Client: How does a nanobody grip a helical surface where charged side chains sit right beside greasy ones? The target is a BadM/Rrf2 family transcriptional regulator from Nostocales.

Target sequence: MELSHKFEYALVAMLEIAKSYKSREPRQIKEIAEIQNIPVRYLDQLLGILRSGGLIKSIRGAKGGYILARKPENISVLDVYRCIERLDDVVSVFDTKIKSPNVAQEIWQEATDAAQSVLQKYTLFDLCEKLAVRKQMELMYYI

Starting nanobody: DVQLQASGGGSVQAGGSLRLSCVASQNILSIGYLGWYRQVPGSQRERVALIFEGLEMYAGSVEGRFTISRDNAKNSIYLQMNNLKPEDSAVYYCRAVFGKDYWGQGTQVTVSS

Computed backbone of the complex, before any changes:
Amino acid sequence: MELSHKFEYALVAMLEIAKSYKSREPRQIKEIAEIQNIPVRYLDQLLGILRSGGLIKSIRGAKGGYILARKPENISVLDVYRCIERLDDVVSVFDTKIKSPNVAQEIWQEATDAAQSVLQKYTLFDLCEKLAVRKQMELMYYI
Amino acid sequence: DVQLQASGGGSVQAGGSLRLSCVASQNILSIGYLGWYRQVPGSQRERVALIFEGLEMYAGSVEGRFTISRDNAKNSIYLQMNNLKPEDSAVYYCRAVFGKDYWGQGTQVTVSS
């Protein structure tokens, strides 16, 4: 398990979309791309994957964009990870070939399970809260 | 430093209402993180209602019954608590994050059946 650029960009895009959940105002791809400095074409691919994974919905029209499919507190970081890394994750292939794993594979699986357990306990709401607290703490640092 | 003074707690029968107030010692207009927490003895402090960066969150157990609000002119944060239940009994703490983490001293809410 690793923090790929693909997963990192998807996660920060989801956090930008989550900030508008209460207002239900769709977030436009150009806004997200500008704020996070992500190439628009690449972000469009990620948002397509996230939509196909059921984490966001697209809204049509001139004022369209993306909204979360459910409350930020009901989308875990693991949900985003699995949605984005599923095509790069050969779990079904590995599960077929490693049903009788050696000791190294067993330890690696244990480490992976522990990492996924951490990702499961954090939601998009939790990350938005962490960022907000950090931002507010940094105000005193510069005084 | 910001000091937070919580008040408005008390005893009430189930189904009743209370409004908690938290007065800050200085202007709160620019404080970007405000919330109410509660704690029963022997348990960890839990989030009840939060406001930050375009988000409002309520604990599932209080959603639809509690409303968090702010009044910048009075440097105050409120928690309107309706349809109170015995399980809402706790010490309620207000929180503000502005350069530092500030907590009120707490106000006791007791709901009897």
């Amino acid at each position: 398990m690793e923090l790929s650029h693909k997963f990192e960009y998807a996660l920060v895009a989801m956090l930008e979309i989550a900030k508008s959940y209460k207002s239900r105002e769709p977030r436009q791809i150009k806004e997200i791309a500008e704020i996070q400095n992500i190439p628009v074409r690449y972000l469009d691919q990620l948002l397509g994957i996230l939509r196909s994974g059921g984490l966001i919905k697209s809204i049509r029209g001139a004022k369209g964009g993306y909204i979360l499919a459910r409350k930020p507190e009901n989308i875990s970081v693991l949900d985003v990870y699995r949605c984005i890394e599923r095509l790069d994750d050969v779990v079904s292939v590995f599960d077929t070939k490693i049903k009788s794993p050696n000791v190294a594979q067993e330890i690696w699986q244990e480490a992976t399970d522990a990492a996924q357990s951490v990702l499961q306990k954090y939601t998009l709401f939790d990350l938005c809260e962490k960022l907000a607290v950090r931002k507010q703490m940094e105000l005193m640092y510069y005084i | 430093d910001v000091q937070l003074q919580a008040s408005g707690g008390g005893s009430v029968q189930a189904g009743g209402s209370l409004r908690l107030s938290c007065v800050a010692s200085q202007n709160i207009l620019s404080i970007g993180y405000l919330g109410w927490y509660r704690q029963v003895p022997g348990s960890q402090r839990e989030r009840v209602a939060l406001i930050f960066e375009g988000l409002e969150m309520y604990a599932g157990s209080v959603e639809g019954r509690f409303t968090i609000s702010r009044d910048n002119a009075k440097n105050s944060i409120y928690l309107q608590m309706n349809n109170l239940k015995p399980e809402d009994s706790a010490v309620y703490y207000c929180r503000a994050v502005f350069g530092k983490d500030y907590w009120g001293q707490g106000t006791q809410v007791t709901v009897s059946s």

Consultant: It has to cover the nonpolar patches while leaving the charges with partners or water. At the start, its CDR2 lies over the target's Phe125 and Cys128, Tyr33 and Arg47 meet the target's Glu129, and CDR3 follows the target helix from Gln136 to Met140. Numbering is sequential along each chain, not by an antibody scheme. All structures and effects here are model predictions, untested by experiment.

Client: What about arginine in place of Ile31 and serine in place of Tyr33, in the binder's CDR1?

Consultant: Predicted binding is much weaker than for the starting design. Tyr33 normally hydrogen-bonds to the target's Glu129 and covers Val133, while Ile31 only grazes Gln136. Serine probably cannot fill the ring's space, but the variant has no reliable pose, and either swap could be responsible.

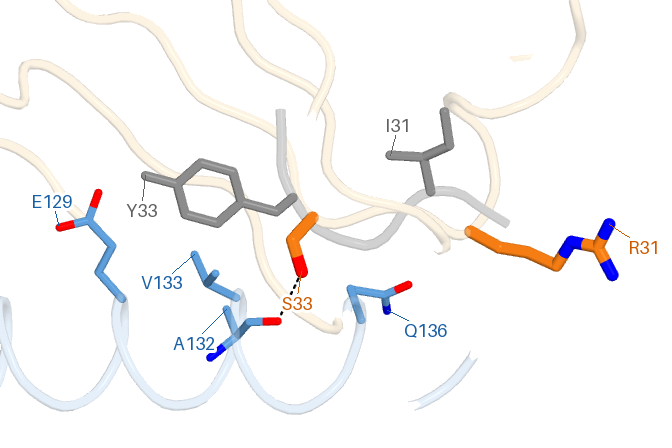
Ser33 and Arg31 near the target's Glu129, Val133 and Gln136, with old side chains gray, new ones orange and target residues blue. Dashes in these pictures mark polar contacts in a single prediction; the description keeps to bonds found in a majority of the models.

Client: And arginine in place of Leu55, in CDR2?

Consultant: Predicted binding is about the same, so the starting design remains the current lead. Leucine touches the target's Lys19, Phe125 and Cys128. Arginine keeps Lys19 and hydrogen-bonds to Ser20, but gives up the nonpolar pair and approaches the target's like-charged Arg27. Gains and losses may cancel.

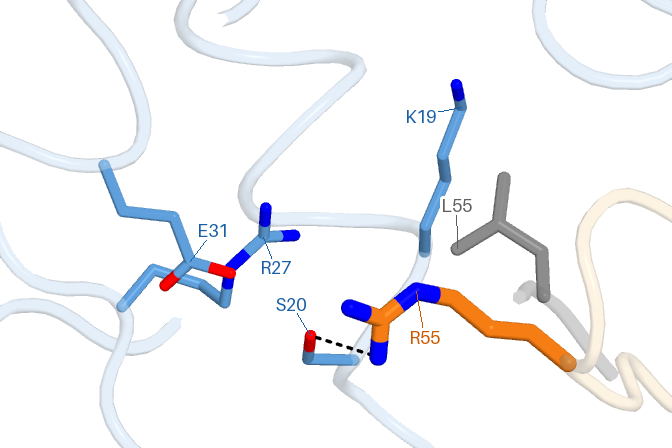
Arginine in place of Leu55, with the target's Lys19, Ser20 and Arg27.

Client: Glycine in place of Ser30, serine in place of Gly32 and valine in place of Glu56?

Consultant: These are predicted to destabilize the complex. In CDR1, Ser32 still hydrogen-bonds to the target's Gln136, and Ser30 has little contact to lose. In CDR2, valine cannot keep Glu56's salt bridge to the target's Lys22, and Glu53's bridge to Lys19 also goes. Lost charge pairing is a plausible cause.

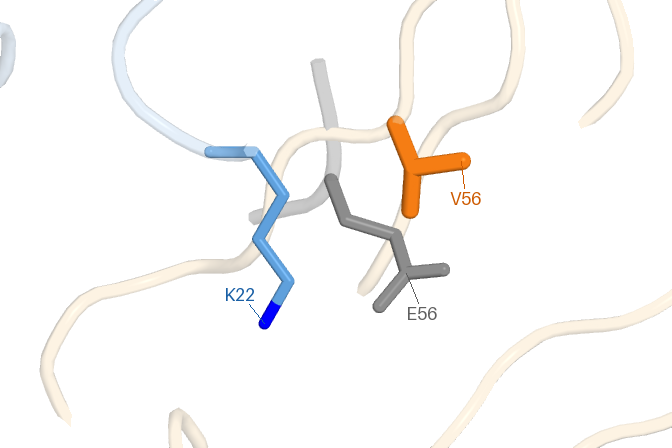
Valine in place of Glu56, with the target's Lys22.

Client: Glycine in place of Ser30 again, with methionine in place of Phe52 and leucine in place of Phe98?

Consultant: This variant is predicted to bind worse, and its placement is uncertain. In the current lead, Phe52 of CDR2 spans the target's Phe125, Cys128, Glu129 and Ala132, while Phe98 of CDR3 rests on Leu139. Removing both rings may cost nonpolar coverage.

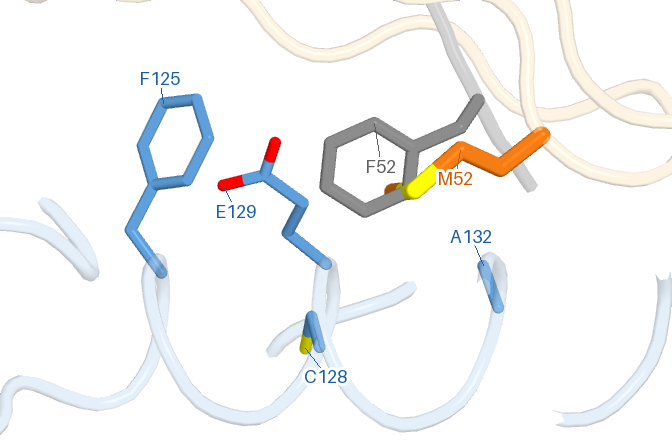
Methionine in place of Phe52, with the target's Phe125, Cys128, Glu129 and Ala132.

Client: What does leucine in place of Met57 do?

Consultant: The predicted effect is neutral, and the swap is not kept. Either CDR2 side chain lies against the target's Phe125, with leucine also reaching Glu73. One medium-sized hydrophobic residue seems to serve as well as the other.

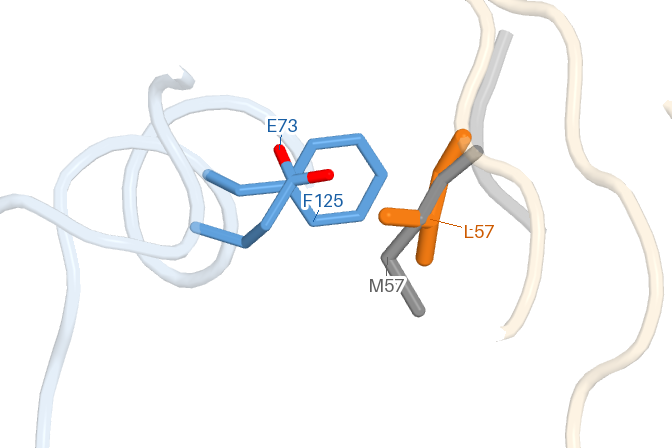
Leucine in place of Met57, with the target's Glu73 and Phe125.

Client: Phenylalanine in place of Tyr102, in CDR3?

Consultant: It is predicted to stabilize the complex, and this variant becomes the current lead. Neither ring makes lasting contact with the target, so the contacts do not explain why removing the hydroxyl helps.

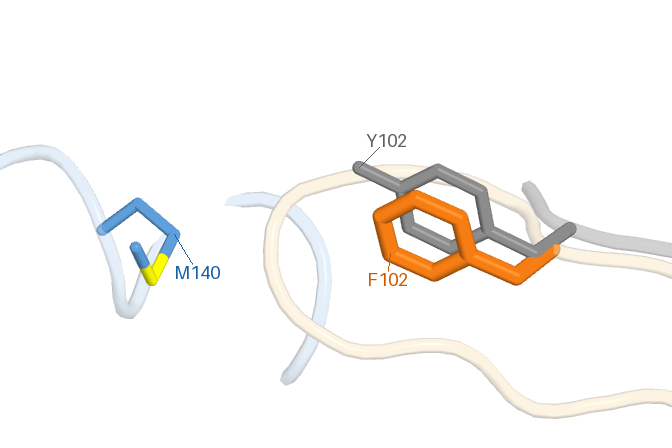
Phenylalanine in place of Tyr102, with the target's Met140.

Client: Threonine in place of Ile31, with tyrosine in place of Phe98?

Consultant: The predicted effect is negative. Tyr98 keeps the target's Leu139 and adds Ile143, and residue 31 only brushes Gln136 either way. However, the binder's Gly32 loses its backbone hydrogen bond to Gln136, which may outweigh the added contact.

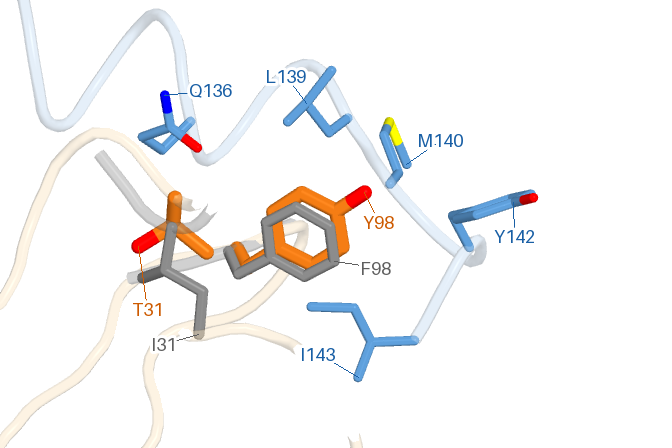
Tyr98 and Thr31, with the target's Gln136, Leu139 and Ile143.

Client: Alanine in place of Gly32, methionine in place of Leu55 and tyrosine in place of Phe98?

Consultant: Predicted binding is stronger, and all three join the current lead. Met55 trades the target's Phe125 for Lys19 while keeping Cys128, and Tyr98 stays on Leu139. The backbone bond to Gln136 passes from the binder's residue 32 to Ile31, and the hydrogen bond to Glu129 passes from Tyr33 to the framework's Tyr37. With so much rearranged, no single swap earns the credit.

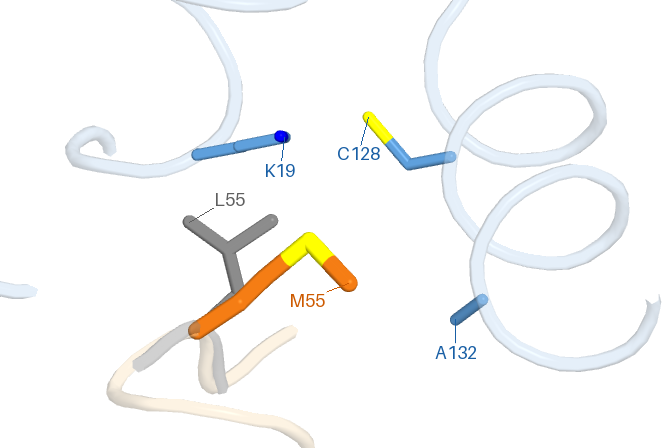
Methionine in place of Leu55, with the target's Lys19, Cys128 and Ala132.

Client: Isoleucine in place of Tyr33, tyrosine in place of Arg95 and isoleucine in place of Val97?

Consultant: Together they are predicted to destabilize the complex greatly. Ile33 keeps the target's Ala132 but loses Glu129 and Val133. In CDR3, Tyr95 drops arginine's salt bridge to Glu129, and Ile97 retains only a backbone bond to Gln136. The nanobody shifts, perhaps because several supports along one helix vanish together.

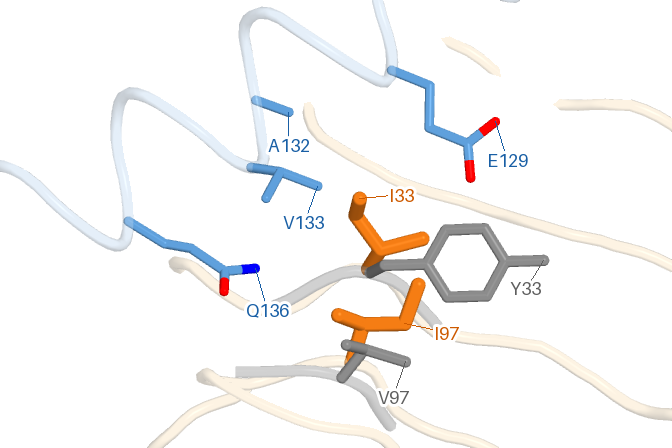
Ile33 and Ile97, with the target's Glu129, Ala132, Val133 and Gln136.

Client: Glutamine in place of Tyr58, in CDR2, and serine in place of Tyr98?

Consultant: The pair is predicted to bind far worse. Gln58 only skims the target's Lys22, where tyrosine makes firm contact, and Ser98 leaves Leu139. The binder's Ile31 also loses its bond to Gln136. Serine looks too small and polar to cover a leucine, though its share of the loss is unknown.

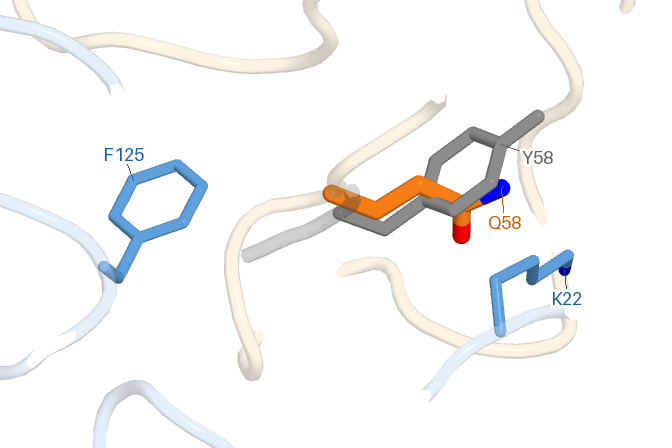
Glutamine in place of Tyr58, with the target's Lys22 and Phe125.

Client: Isoleucine in place of Tyr33, serine in place of Arg95 and alanine in place of Tyr98?

Consultant: The predicted effect is strongly negative, and no dependable pose emerges. The swaps remove the ring over the target's Val133, a charge that pairs with Glu129 and the ring on Leu139. The smaller, uncharged replacements probably cannot do those jobs.

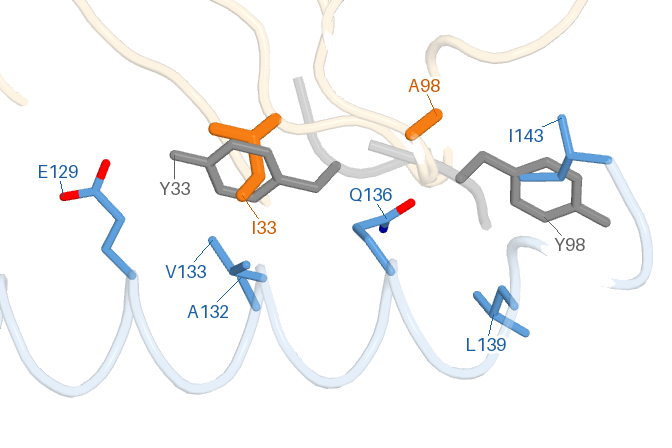
Ile33 and Ala98, with the target's Glu129, Val133 and Leu139.

Client: Valine in place of Tyr33, with leucine in place of Met57?

Consultant: Predicted binding is far weaker. Val33 touches the target's Glu129 but loses Ala132 and Val133, and the nanobody is displaced. Leucine alone is neutral on the starting design, which points toward the missing tyrosine. Still, Met57 in this lead also reaches the target's Ala18, Pro72 and Cys128, all of which leucine gives up.

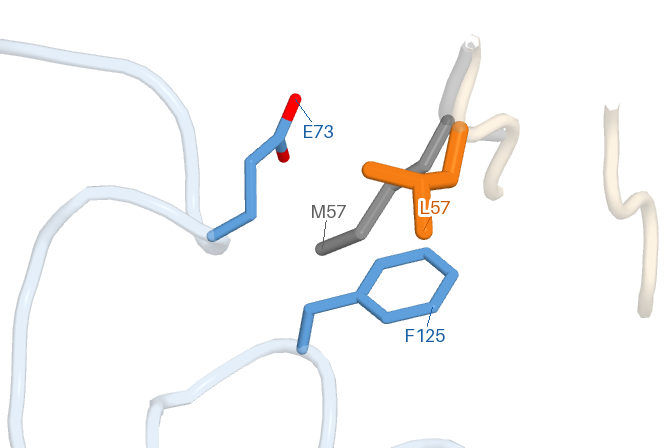
Leucine in place of Met57, with the target's Glu73 and Phe125.

Client: Phenylalanine in place of Leu50 and glutamate in place of Gly54, both in CDR2?

Consultant: This variant is predicted to bind better and takes over as the current lead. Phe50 keeps leucine's contacts with the target's Phe125 and Glu129 and adds Cys128, suggesting that the broad ring fills the patch more completely. Glu54 puts a complementary charge near the target's Lys19, though they hardly meet. Either swap may contribute.

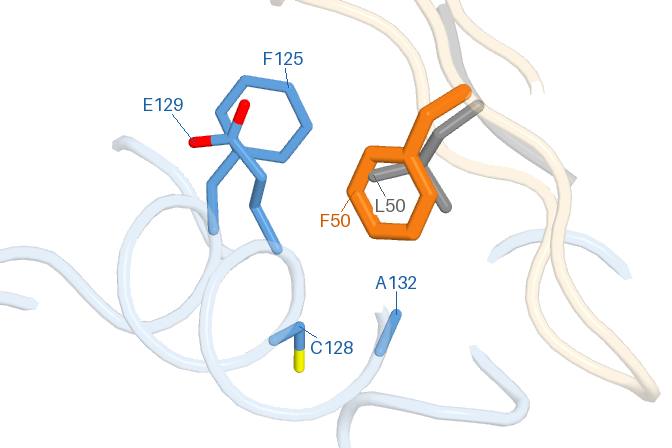
Phenylalanine in place of Leu50, with the target's Phe125, Cys128 and Glu129.

Client: Arginine in place of Ala59, in CDR2, and threonine in place of Gly99, in CDR3?

Consultant: Predicted binding is weaker. Arg59 makes firmer contact with the target's Phe125, but Thr99 loses glycine's backbone bond to Gln136, and the binder's Ile31 loses its own. Threonine branches close to the backbone and might hinder that pairing.

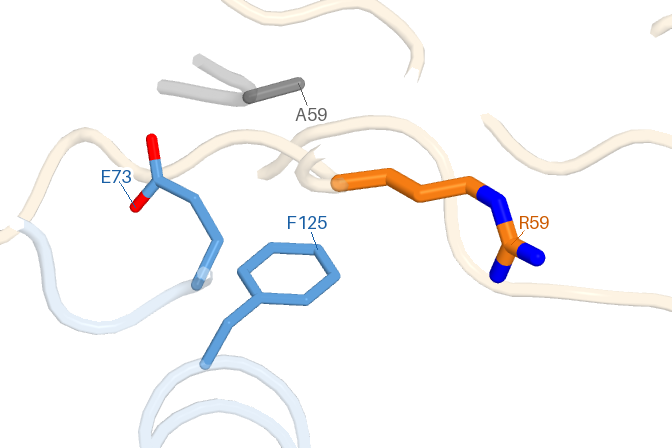
Arginine in place of Ala59, with the target's Glu73 and Phe125.

Client: Glutamate in place of Tyr33, proline in place of Val97 and leucine in place of Tyr98?

Consultant: These are predicted to destabilize the complex severely, with no trustworthy pose to inspect. Glutamate would put negative charge beside the target's Glu129. Proline could distort CDR3 where Val97 covers the target's Val133 and Met137, and leucine removes the ring that here meets Met140. Any of these could hurt.

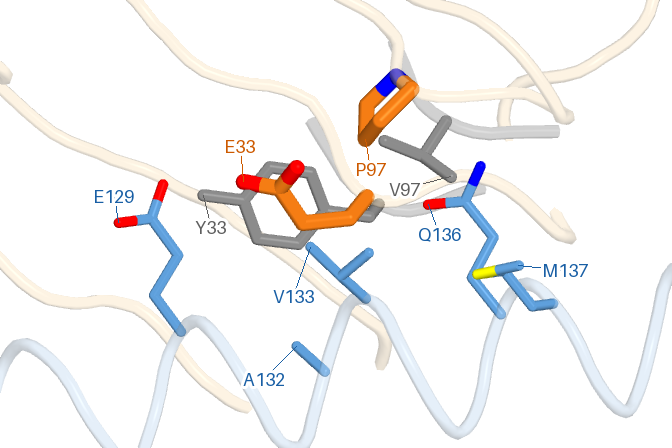
Glu33 and Pro97, with the target's Glu129, Val133 and Met137.

Client: Glycine in place of Tyr58 and glutamine in place of Gly99?

Consultant: The predicted effect is positive, and both enter the current lead. Gln99 keeps a backbone hydrogen bond with the target's Gln136 and adds contact with Leu139. Gly58 gives up the target's Lys22, but the binder's Met57 and Ala59 settle against Pro72 and Phe125, respectively. The ring at 58 thus seems dispensable, which casts more suspicion on Ser98 in the variant with Gln58.

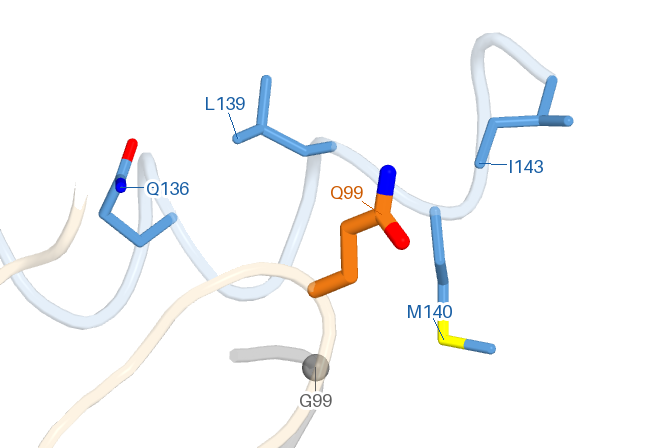
Glutamine in place of Gly99, with the target's Gln136, Leu139 and Met140.

Client: Asparagine in place of Arg95 and phenylalanine in place of Gln99?

Consultant: The variant is predicted to bind much worse, and its position on the target is unresolved. Arg95 pairs with the target's Glu129 and leans on Val133, whereas asparagine is short and neutral. Phenylalanine might also crowd the backbone pairing at Gln136.

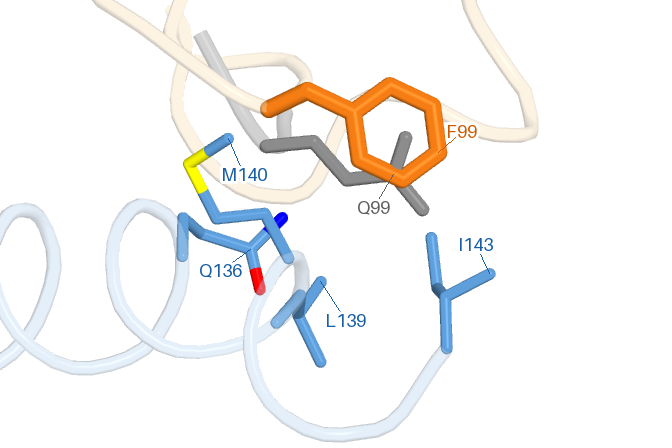
Phenylalanine in place of Gln99, with the target's Gln136, Leu139 and Met140.

Client: And isoleucine in place of Phe50?

Consultant: Predicted binding is much weaker. Isoleucine still touches the target's Phe125 and Glu129 but misses Cys128, as leucine does, and the binder's Ala59 leaves Phe125. Since this swap comes alone, it suggests that the ring's size and shape matter beyond mere hydrophobicity.

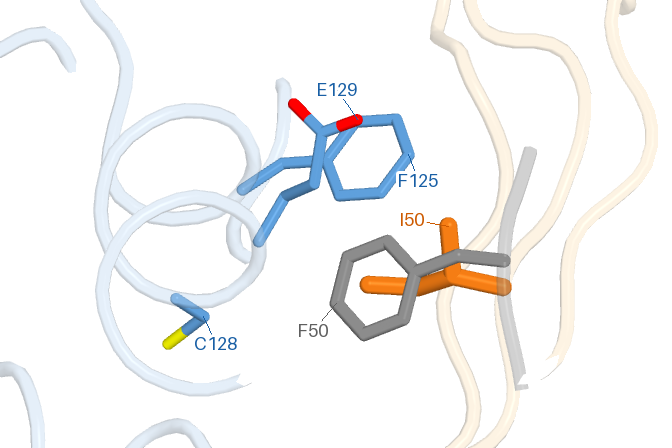
Isoleucine in place of Phe50, with the target's Phe125, Cys128 and Glu129.

Client: Which design is best overall?

Consultant: The one carrying Ala32, Phe50, Glu54, Met55, Gly58, Tyr98, Gln99 and Phe102. It is predicted to bind far better than the start, and its modelled interface is confident.

Final nanobody: DVQLQASGGGSVQAGGSLRLSCVASQNILSIAYLGWYRQVPGSQRERVAFIFEEMEMGAGSVEGRFTISRDNAKNSIYLQMNNLKPEDSAVYYCRAVYQKDFWGQGTQVTVSS

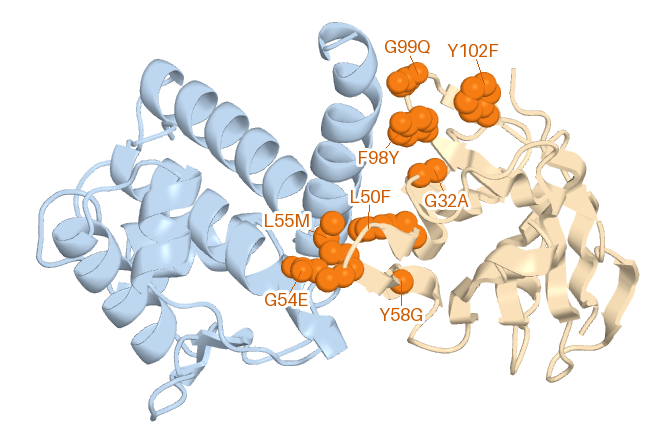
The final complex, with the target pale blue, the binder pale orange and side chains that differ from the start as orange spheres.

Client: So what does this target want from a binder?

Consultant: The predictions favor nonpolar cover over the target's Phe125 and Cys128, with an aromatic ring at binder position 50 and hydrophobic neighbors at 55 and 57. They favor surrounding the target's Glu129 with the binder's Tyr33, Tyr37, Arg47 and Arg95, and offering the binder's Glu53, Glu54 and Glu56 to the target's Lys135, Lys19 and Lys22.

Farther along the target helix, Gln136 takes backbone hydrogen bonds from binder positions 31, 97 and 99, while Ala132 suits the binder's Phe52, Met137 its Val97, and Leu139 an aromatic ring at 98.

Avoid isoleucine at binder position 50 and swaps that break the bonds to the target's Gln136. Be wary of removing the binder's Tyr33, Arg95 or the ring at 98: every variant that does so is predicted to bind worse, although each also carries other swaps.